Designing a minibinder against a thioredoxin domain-containing protein

The starting design was a helical minibinder of 94 residues, set against a thioredoxin domain-containing protein.

Target sequence: MIIPTNLEGLASYVNDGEKTVFFFTAEWCGDCRFIQPFLPEIEGENPDYRFIQVDRDAYLDLAKEWDIYGIPSLVVLEKGQEIGRLVNRDRKTKSQINEFLASIREKGSVK

Starting binder sequence: SAEEAIRALVALGRLVYEDALRVAKRAGKMGKGTEKDFEELYARLAAETDSSALYKLFLSIMRFVGASIPDLKKAERLVERASRLFAKRYRELQ

Structure prediction before any mutation:
Amino acid sequence: MIIPTNLEGLASYVNDGEKTVFFFTAEWCGDCRFIQPFLPEIEGENPDYRFIQVDRDAYLDLAKEWDIYGIPSLVVLEKGQEIGRLVNRDRKTKSQINEFLASIREKGSVK
Amino acid sequence: SAEEAIRALVALGRLVYEDALRVAKRAGKMGKGTEKDFEELYARLAAETDSSALYKLFLSIMRFVGASIPDLKKAERLVERASRLFAKRYRELQ
């Protein structure tokens, strides 16, 4: 999983042609720690997506701009456009994240 | 929509400018950029023909203004100019 070191680098991934999952986390977040061991598996099972980890505290202005009101949360962008989001205050499981990513494929890849 | 994408990309560009300004102020290391330096970058933005490269150049201009143009009123004008040109060019390349 890619971990940007500055906002310019993070923002550059928004419109470079890759289907990209922005995974919002924070070190203090217990629900984020719960999902952390499963992230390699999620990446391996979804190789058509590029995964970027975003520290919500380090990028608070971005989180506000994208209305990230709970963590862990996911926003998926392709070619500058948001194509899906899983944003809420709930703990998320590997199964839920995989189902979410699958739902995006069904919407975008059929045509 | 394309217009929604443009608004989102411009908004990100502005966040890059504001972050660069905040970083430069916190580090006490404001660069000594000039409007002439900006005009050279602006001309490159105007000439870019690849949408992805256009966006990356736009972000680099916004970081440059934040890090290097100490007069805030001038910086805001340059940010507005770069944003309008980016939006126009992005739309044309779609």

No experiment stands behind these structures or binding outcomes; all are computed predictions.

The binder met the target mainly through helices 1 and 3. Helix 1 laid Leu9, Leu12, Leu15 and Val16 across a surface that included target Leu7, Ala11, Val14, Leu62 and Trp66, while binder Arg22 paired with target Asp61. Helix 3 placed Tyr55, Leu59 and Arg63 along the target stretch from Glu8 to Asn15, and Tyr90 of helix 4 hydrogen-bonded to target Asn15. Every mutation below was made in the binder, and each variant was compared with the running best, initially the starting design.

1. Tyr55Leu replaced a helix 3 ring that rested against target Asn15. When it was put into the binder, predicted affinity for the target fell sharply. The variant could not be placed reliably on the target, so its contacts were unknown. Leucine probably lacked the reach and broad face of tyrosine.

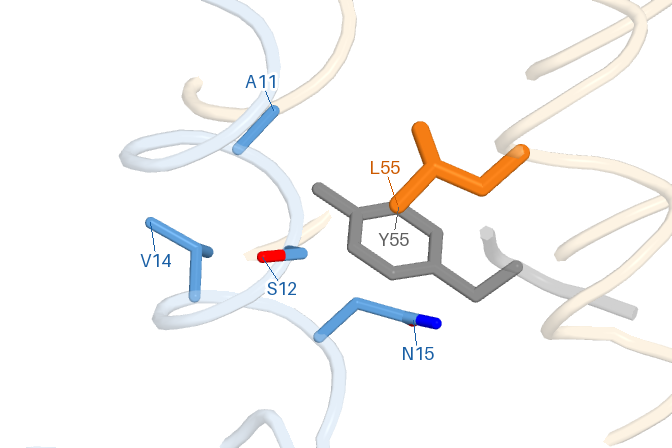
Tyr55Leu is shown with target Ala11, Ser12, Val14 and Asn15, with the old side chain gray, the new one orange and target residues blue. In every panel, a dashed line is a polar contact in that particular model; the text goes by what most predictions agree on, which may be fewer bonds.

2. Arg63Lys changed a helix 3 residue that lay against target Glu8 and formed a salt bridge with it. Under this mutation, predicted affinity held about steady, and arginine was retained. Lysine lost the packing but kept the salt bridge, suggesting that the packing contributed little.

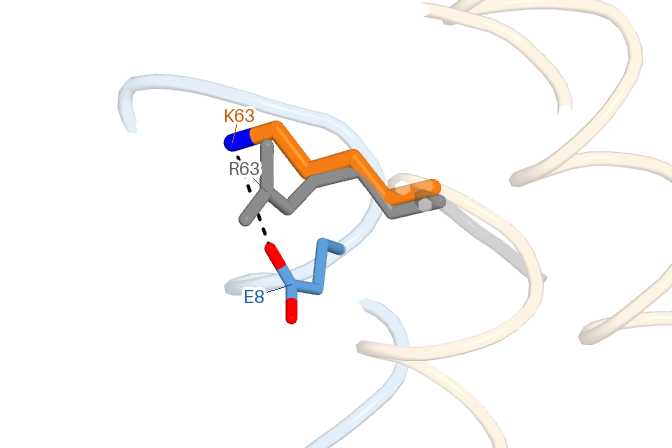
Arg63Lys is shown beside target Glu8.

3. Here Met30Lys was examined, at a loop position with no consistent target contact. Predicted binding was greatly diminished by it, and no dependable bound arrangement emerged. Interface contacts did not explain this; methionine may have supported the binder's own fold in a way that charged lysine could not.

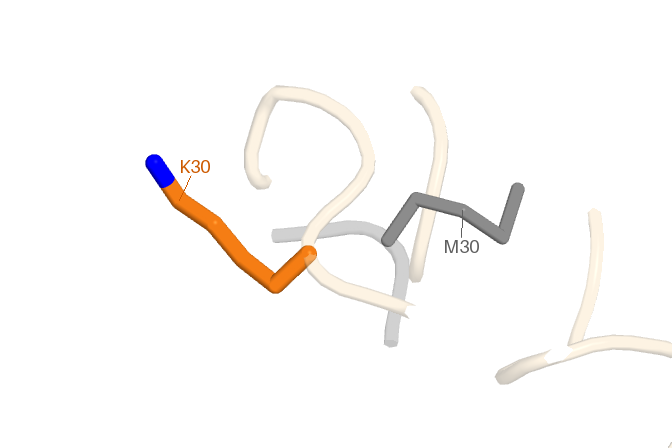
Met30Lys is overlaid on the earlier design's pose, with no target residue near enough to draw.

4. Leu12Lys altered a helix 1 residue nestled among target Ala11, Val14 and Trp66. The computed binding verdict was much worse, and the binder's position became uncertain. The likely cost was taking a charged group out of water and pressing it into a nonpolar patch.

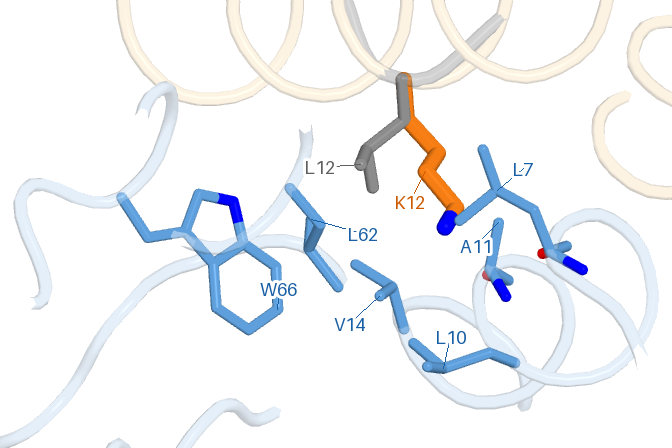
Leu12Lys is overlaid on the earlier design's pose among target Leu7, Leu10, Ala11, Val14, Leu62 and Trp66.

5. Ser51Asn enlarged a helix 3 residue that only grazed target Asn15. With it in the binder, predicted affinity fell steeply, and the complex could not be modelled with confidence. The larger amide may have been crowded, although so faint an original contact explained little.

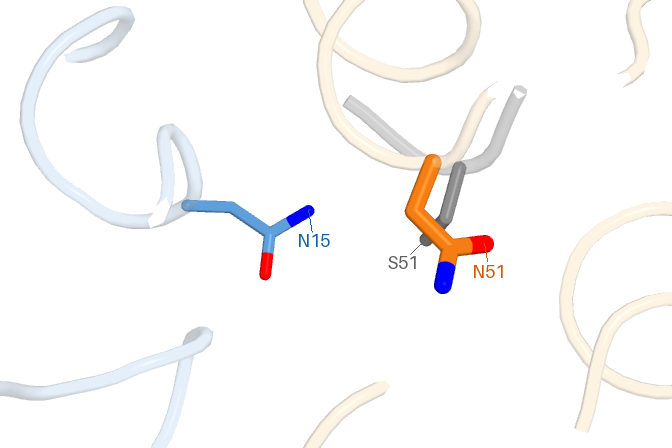
Ser51Asn is overlaid on the earlier design's pose beside target Asn15.

6. Ala11Arg lengthened a helix 1 residue that scarcely reached target Glu65. Under this mutation, predicted affinity went up, and the variant became the running best. Arginine lay along target Glu65 and formed a salt bridge with it. Its length and positive charge apparently engaged a carboxylate that alanine could not use.

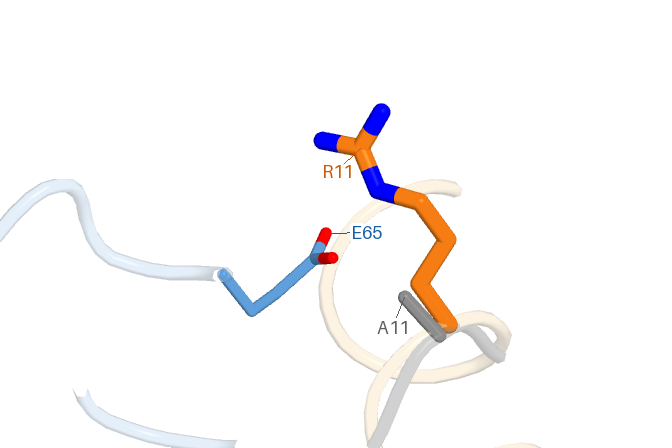
Ala11Arg is shown beside target Glu65.

7. Here Ala8Thr was examined, at a helix 1 position with no lasting target contact. Predicted binding was enhanced, and the mutation was carried forward with Ala11Arg. Threonine only brushed target Val14, Leu77 and Gly80. Elsewhere, binder Leu12 gained packing against target Trp66, binder Tyr55 hydrogen-bonded to the backbone of target Ala11, and binder Ala5 shifted from target Gln81 to Gly80. Binder Ser51 lost the hydrogen bonding to target Asn15 that it had in the previous running best. The benefit may have come from this resettling.

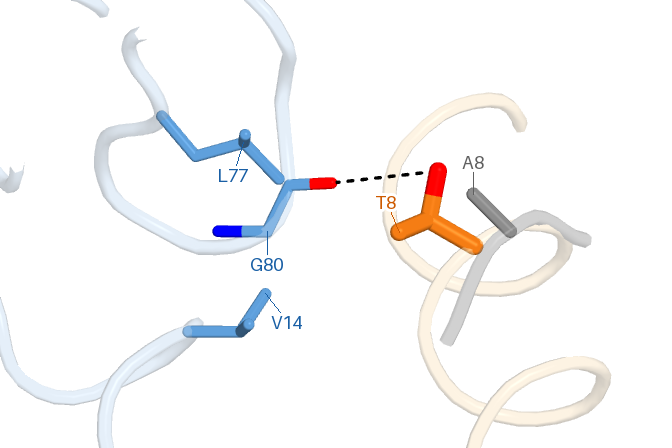
Ala8Thr is shown with target Val14, Leu77 and Gly80.

8. Arg63Ala removed the helix 3 side chain that paired with target Glu8. The computed binding verdict was essentially steady, and the running best stood. Alanine made no salt bridge and hardly reached the glutamate. That ion pair was evidently dispensable, perhaps because water competed for both charges.

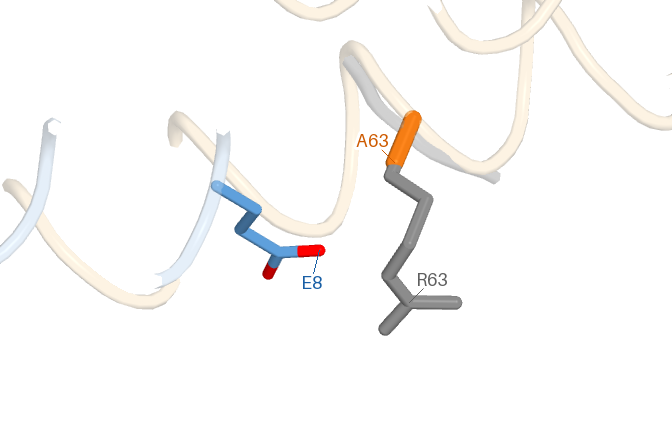
Arg63Ala is shown beside target Glu8.

9. Leu12Phe enlarged the residue seated against target Ala11, Val14 and Trp66. When it was introduced, predicted affinity fell markedly. The ring kept those partners and added target Leu62, but binder Leu15 lost its packing against target Asp61 and Leu62, as did binder Leu9 against target Gly80. The extra bulk probably pushed neighbouring residues off the surface.

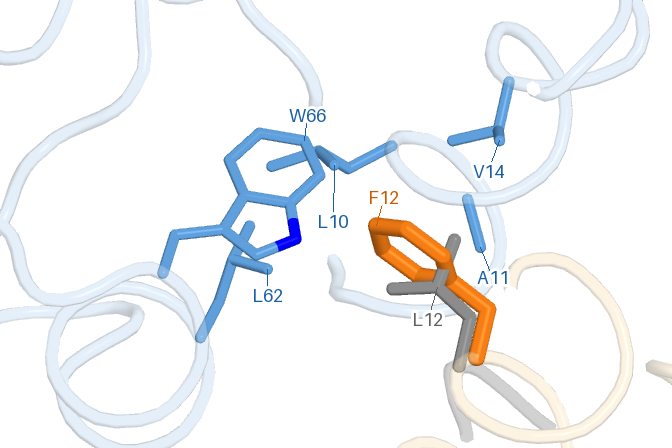
Leu12Phe is shown among target Leu10, Ala11, Val14, Leu62 and Trp66.

10. Thr8Tyr put a large ring where threonine lightly touched target Val14, Leu77 and Gly80. Under this mutation, predicted affinity went down. Tyrosine packed against target Val14, Trp66 and Leu77 and hydrogen-bonded to the tryptophan. However, binder Leu12 lost its contact with target Trp66, and binder Tyr55 lost its packing and hydrogen bond with target Ala11. The local gains seemed to be outweighed by a poorer fit elsewhere.

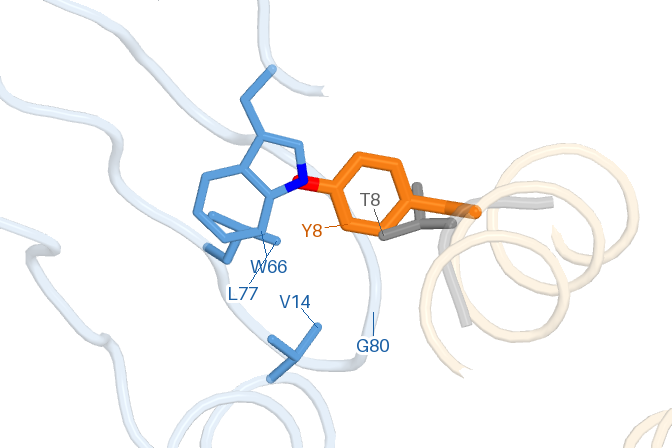
Thr8Tyr is shown with target Val14, Trp66, Leu77 and Gly80.

11. Here Leu59Phe was examined, where helix 3 rested on target Ala11 and Ser12. Predicted binding was strongly diminished. Phenylalanine lay against target Glu8 and Ala11, while binder Tyr55 left target Ala11 and moved its hydrogen bond to the backbone of target Ser12. Binder Leu9 also lost target Gly80. The ring was probably too bulky for such closely apposed helices.

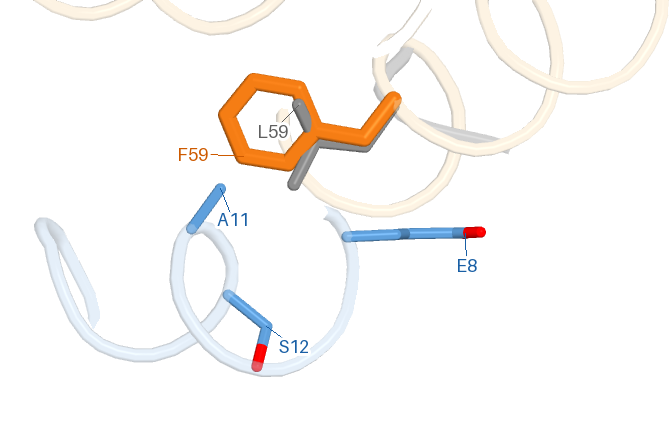
Leu59Phe is shown with target Glu8, Ala11 and Ser12.

12. Ala2Ser added a hydroxyl at the start of helix 1, where alanine skimmed target Gln81. The computed binding verdict was about the same, so alanine stayed. Serine made no persistent target contact, consistent with a position at the fringe of the interface.

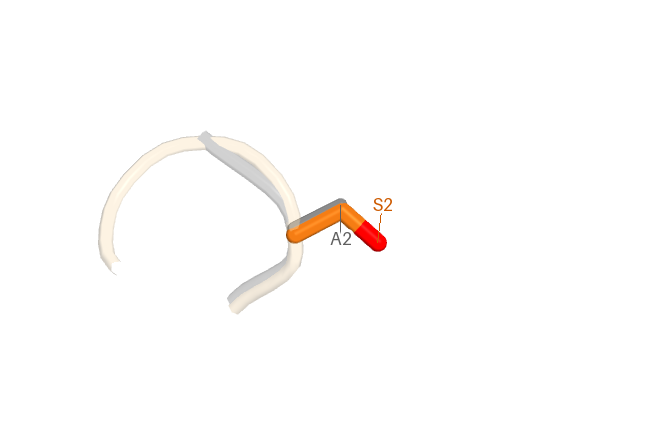
Ala2Ser is shown with no target residue close enough to draw.

13. Glu4Ala shortened a helix 1 residue that leaned on target Gln81. With it in the binder, predicted affinity roughly held, and glutamate was kept. Alanine just reached target Gly80, and binder Lys56 lost its packing against target Ser12. Neither lost contact appeared to matter much in this design.

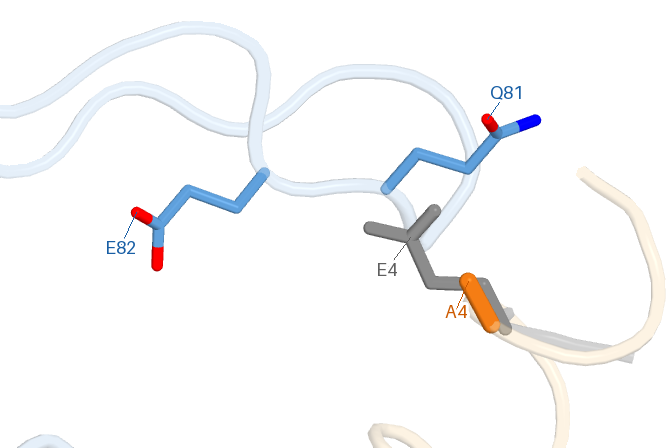
Glu4Ala is shown with target Gln81 and Glu82.

14. Ala2Thr placed a branched side chain where alanine made glancing contact with target Gln81. Under this mutation, predicted affinity stayed about level, leaving the running best unchanged. Threonine touched the same glutamine just as lightly, again suggesting that position 2 contributed little.

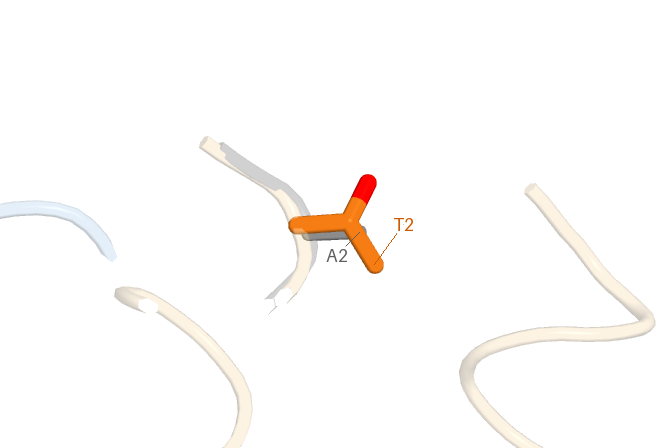
Ala2Thr is shown without target residues, none being near enough to draw.

15. Here Tyr55Ile was examined, at a tyrosine that by now covered target Ala11, Ser12 and Asn15 and hydrogen-bonded to that alanine's backbone. Predicted binding was severely diminished. Isoleucine kept only target Asn15, and binder Leu9, Asp19 and Lys56 lost their packing against target Gly80, Leu7 and Ser12, respectively. As with leucine, a shorter aliphatic side chain apparently could not replace the ring and its hydroxyl.

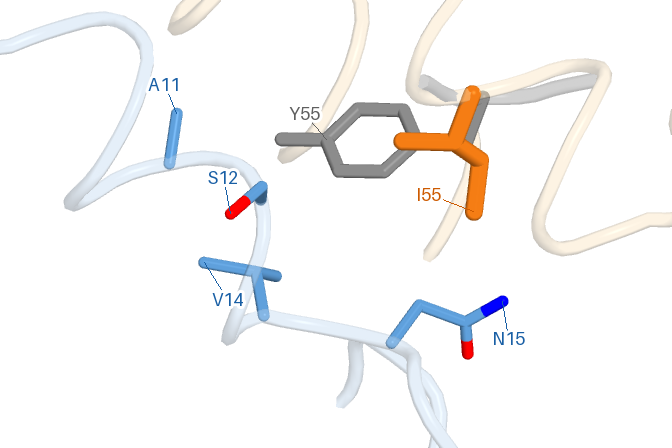
Tyr55Ile is shown with target Ala11, Ser12, Val14 and Asn15.

16. Leu9Ser put a small polar residue where leucine lay against target Val14, Asn15 and Gly80. The computed binding verdict was improved, and this variant became the running best. Serine hydrogen-bonded to target Asn15. Binder Glu4 gained a hydrogen bond to the backbone of target Glu82, and binder Ser52 met target Asp16, although binder Leu12 lost target Trp66. A small hydroxyl-bearing residue probably suited this polar rim and let the binder settle against the target's loops.

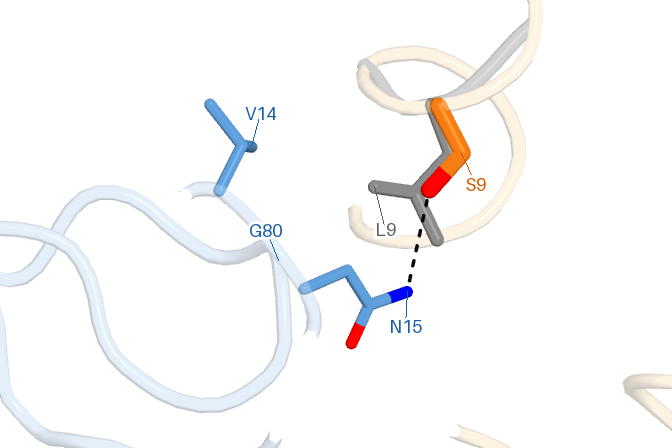
Leu9Ser is shown with target Val14, Asn15 and Gly80.

17. Thr8Pro replaced a threonine that now hydrogen-bonded to the backbone of target Gly80. When it was put into the binder, predicted affinity fell sharply. Proline only grazed that glycine, binder Glu4 lost its hydrogen bond to target Glu82, and binder Tyr55 lost its hold on target Ala11. Proline has no hydroxyl, and its lack of a backbone amide hydrogen probably disturbed helix 1 as well.

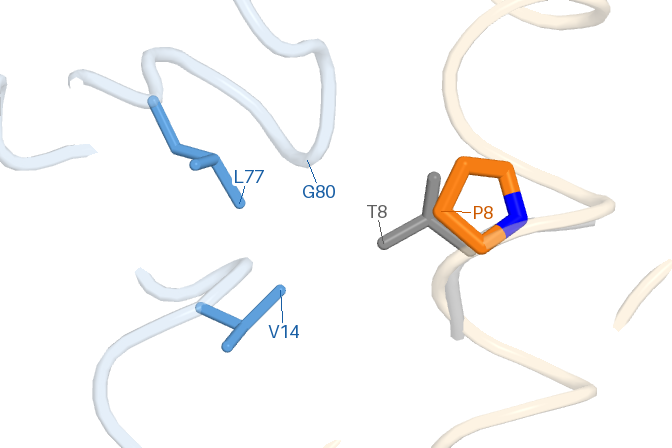
Thr8Pro is shown with target Val14, Leu77 and Gly80.

18. Leu59Asn exchanged the leucine resting on target Ala11 and Ser12 for a polar residue of similar size. Under this mutation, predicted affinity went far down, and no trustworthy placement of the binder emerged. Together with Leu59Phe, this suggested that the site needed both nonpolar character and moderate size.

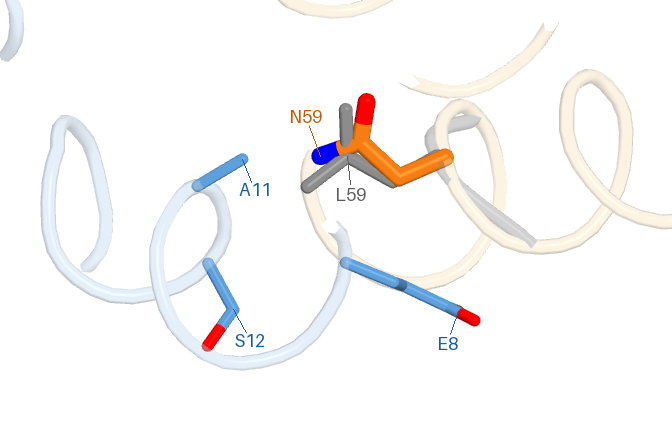
Leu59Asn is overlaid on the earlier design's pose with target Glu8, Ala11 and Ser12.

19. Here Arg63Ala was examined again, now in the binder carrying Ser9, where arginine still paired with target Glu8. Predicted binding was largely unaffected, and the mutation was not kept. Alanine again made only faint contact with the glutamate, supporting the inference that this salt bridge added little.

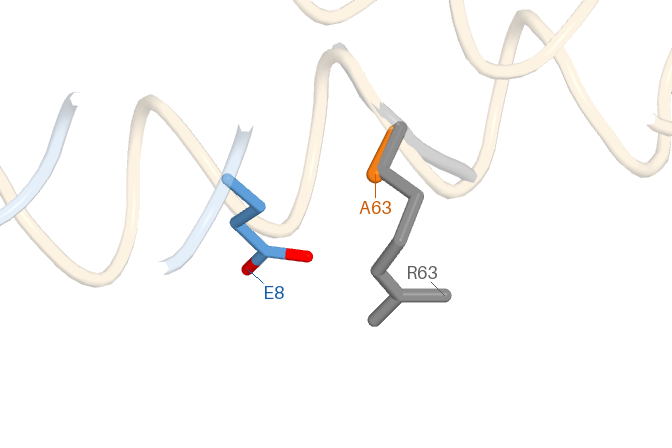
Arg63Ala is shown next to target Glu8.

The best design overall was variant 16, which carried Ala8Thr + Leu9Ser + Ala11Arg and ranked far above the starting design in predicted binding. Its interface was modelled with confidence.

Final binder sequence: SAEEAIRTSVRLGRLVYEDALRVAKRAGKMGKGTEKDFEELYARLAAETDSSALYKLFLSIMRFVGASIPDLKKAERLVERASRLFAKRYRELQ

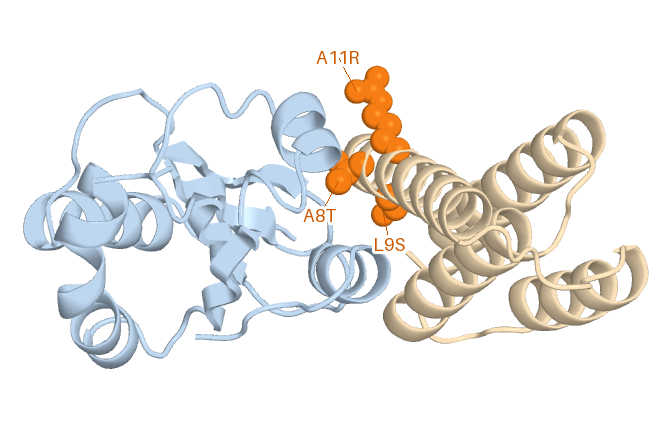
The whole final complex is shown with the target pale blue, the binder pale orange and the side chains that differ from the start as orange spheres.

Against this target, the predictions favored an interface carried by binder Leu12, Tyr55 and Leu59: medium-sized nonpolar side chains at 12 and 59, around target Ala11, and a tyrosine at 55 spanning target Ala11 to Asn15. Along binder helix 1, they favored threonine at 8 for the backbone of target Gly80, serine at 9 for target Asn15, and a long, positive arginine at 11 for target Glu65. Binder positions 2, 4 and 63 tolerated the substitutions tried, whereas Met30 and Ser51 were best retained despite having little target contact.

The predictions disfavored aromatic bulk at binder positions 8, 12 and 59, a charge at 12, a polar amide at 59, aliphatic replacements at 55 and proline at 8. They rewarded side chains that suited their own patch while leaving the rest of both helices well seated on the target.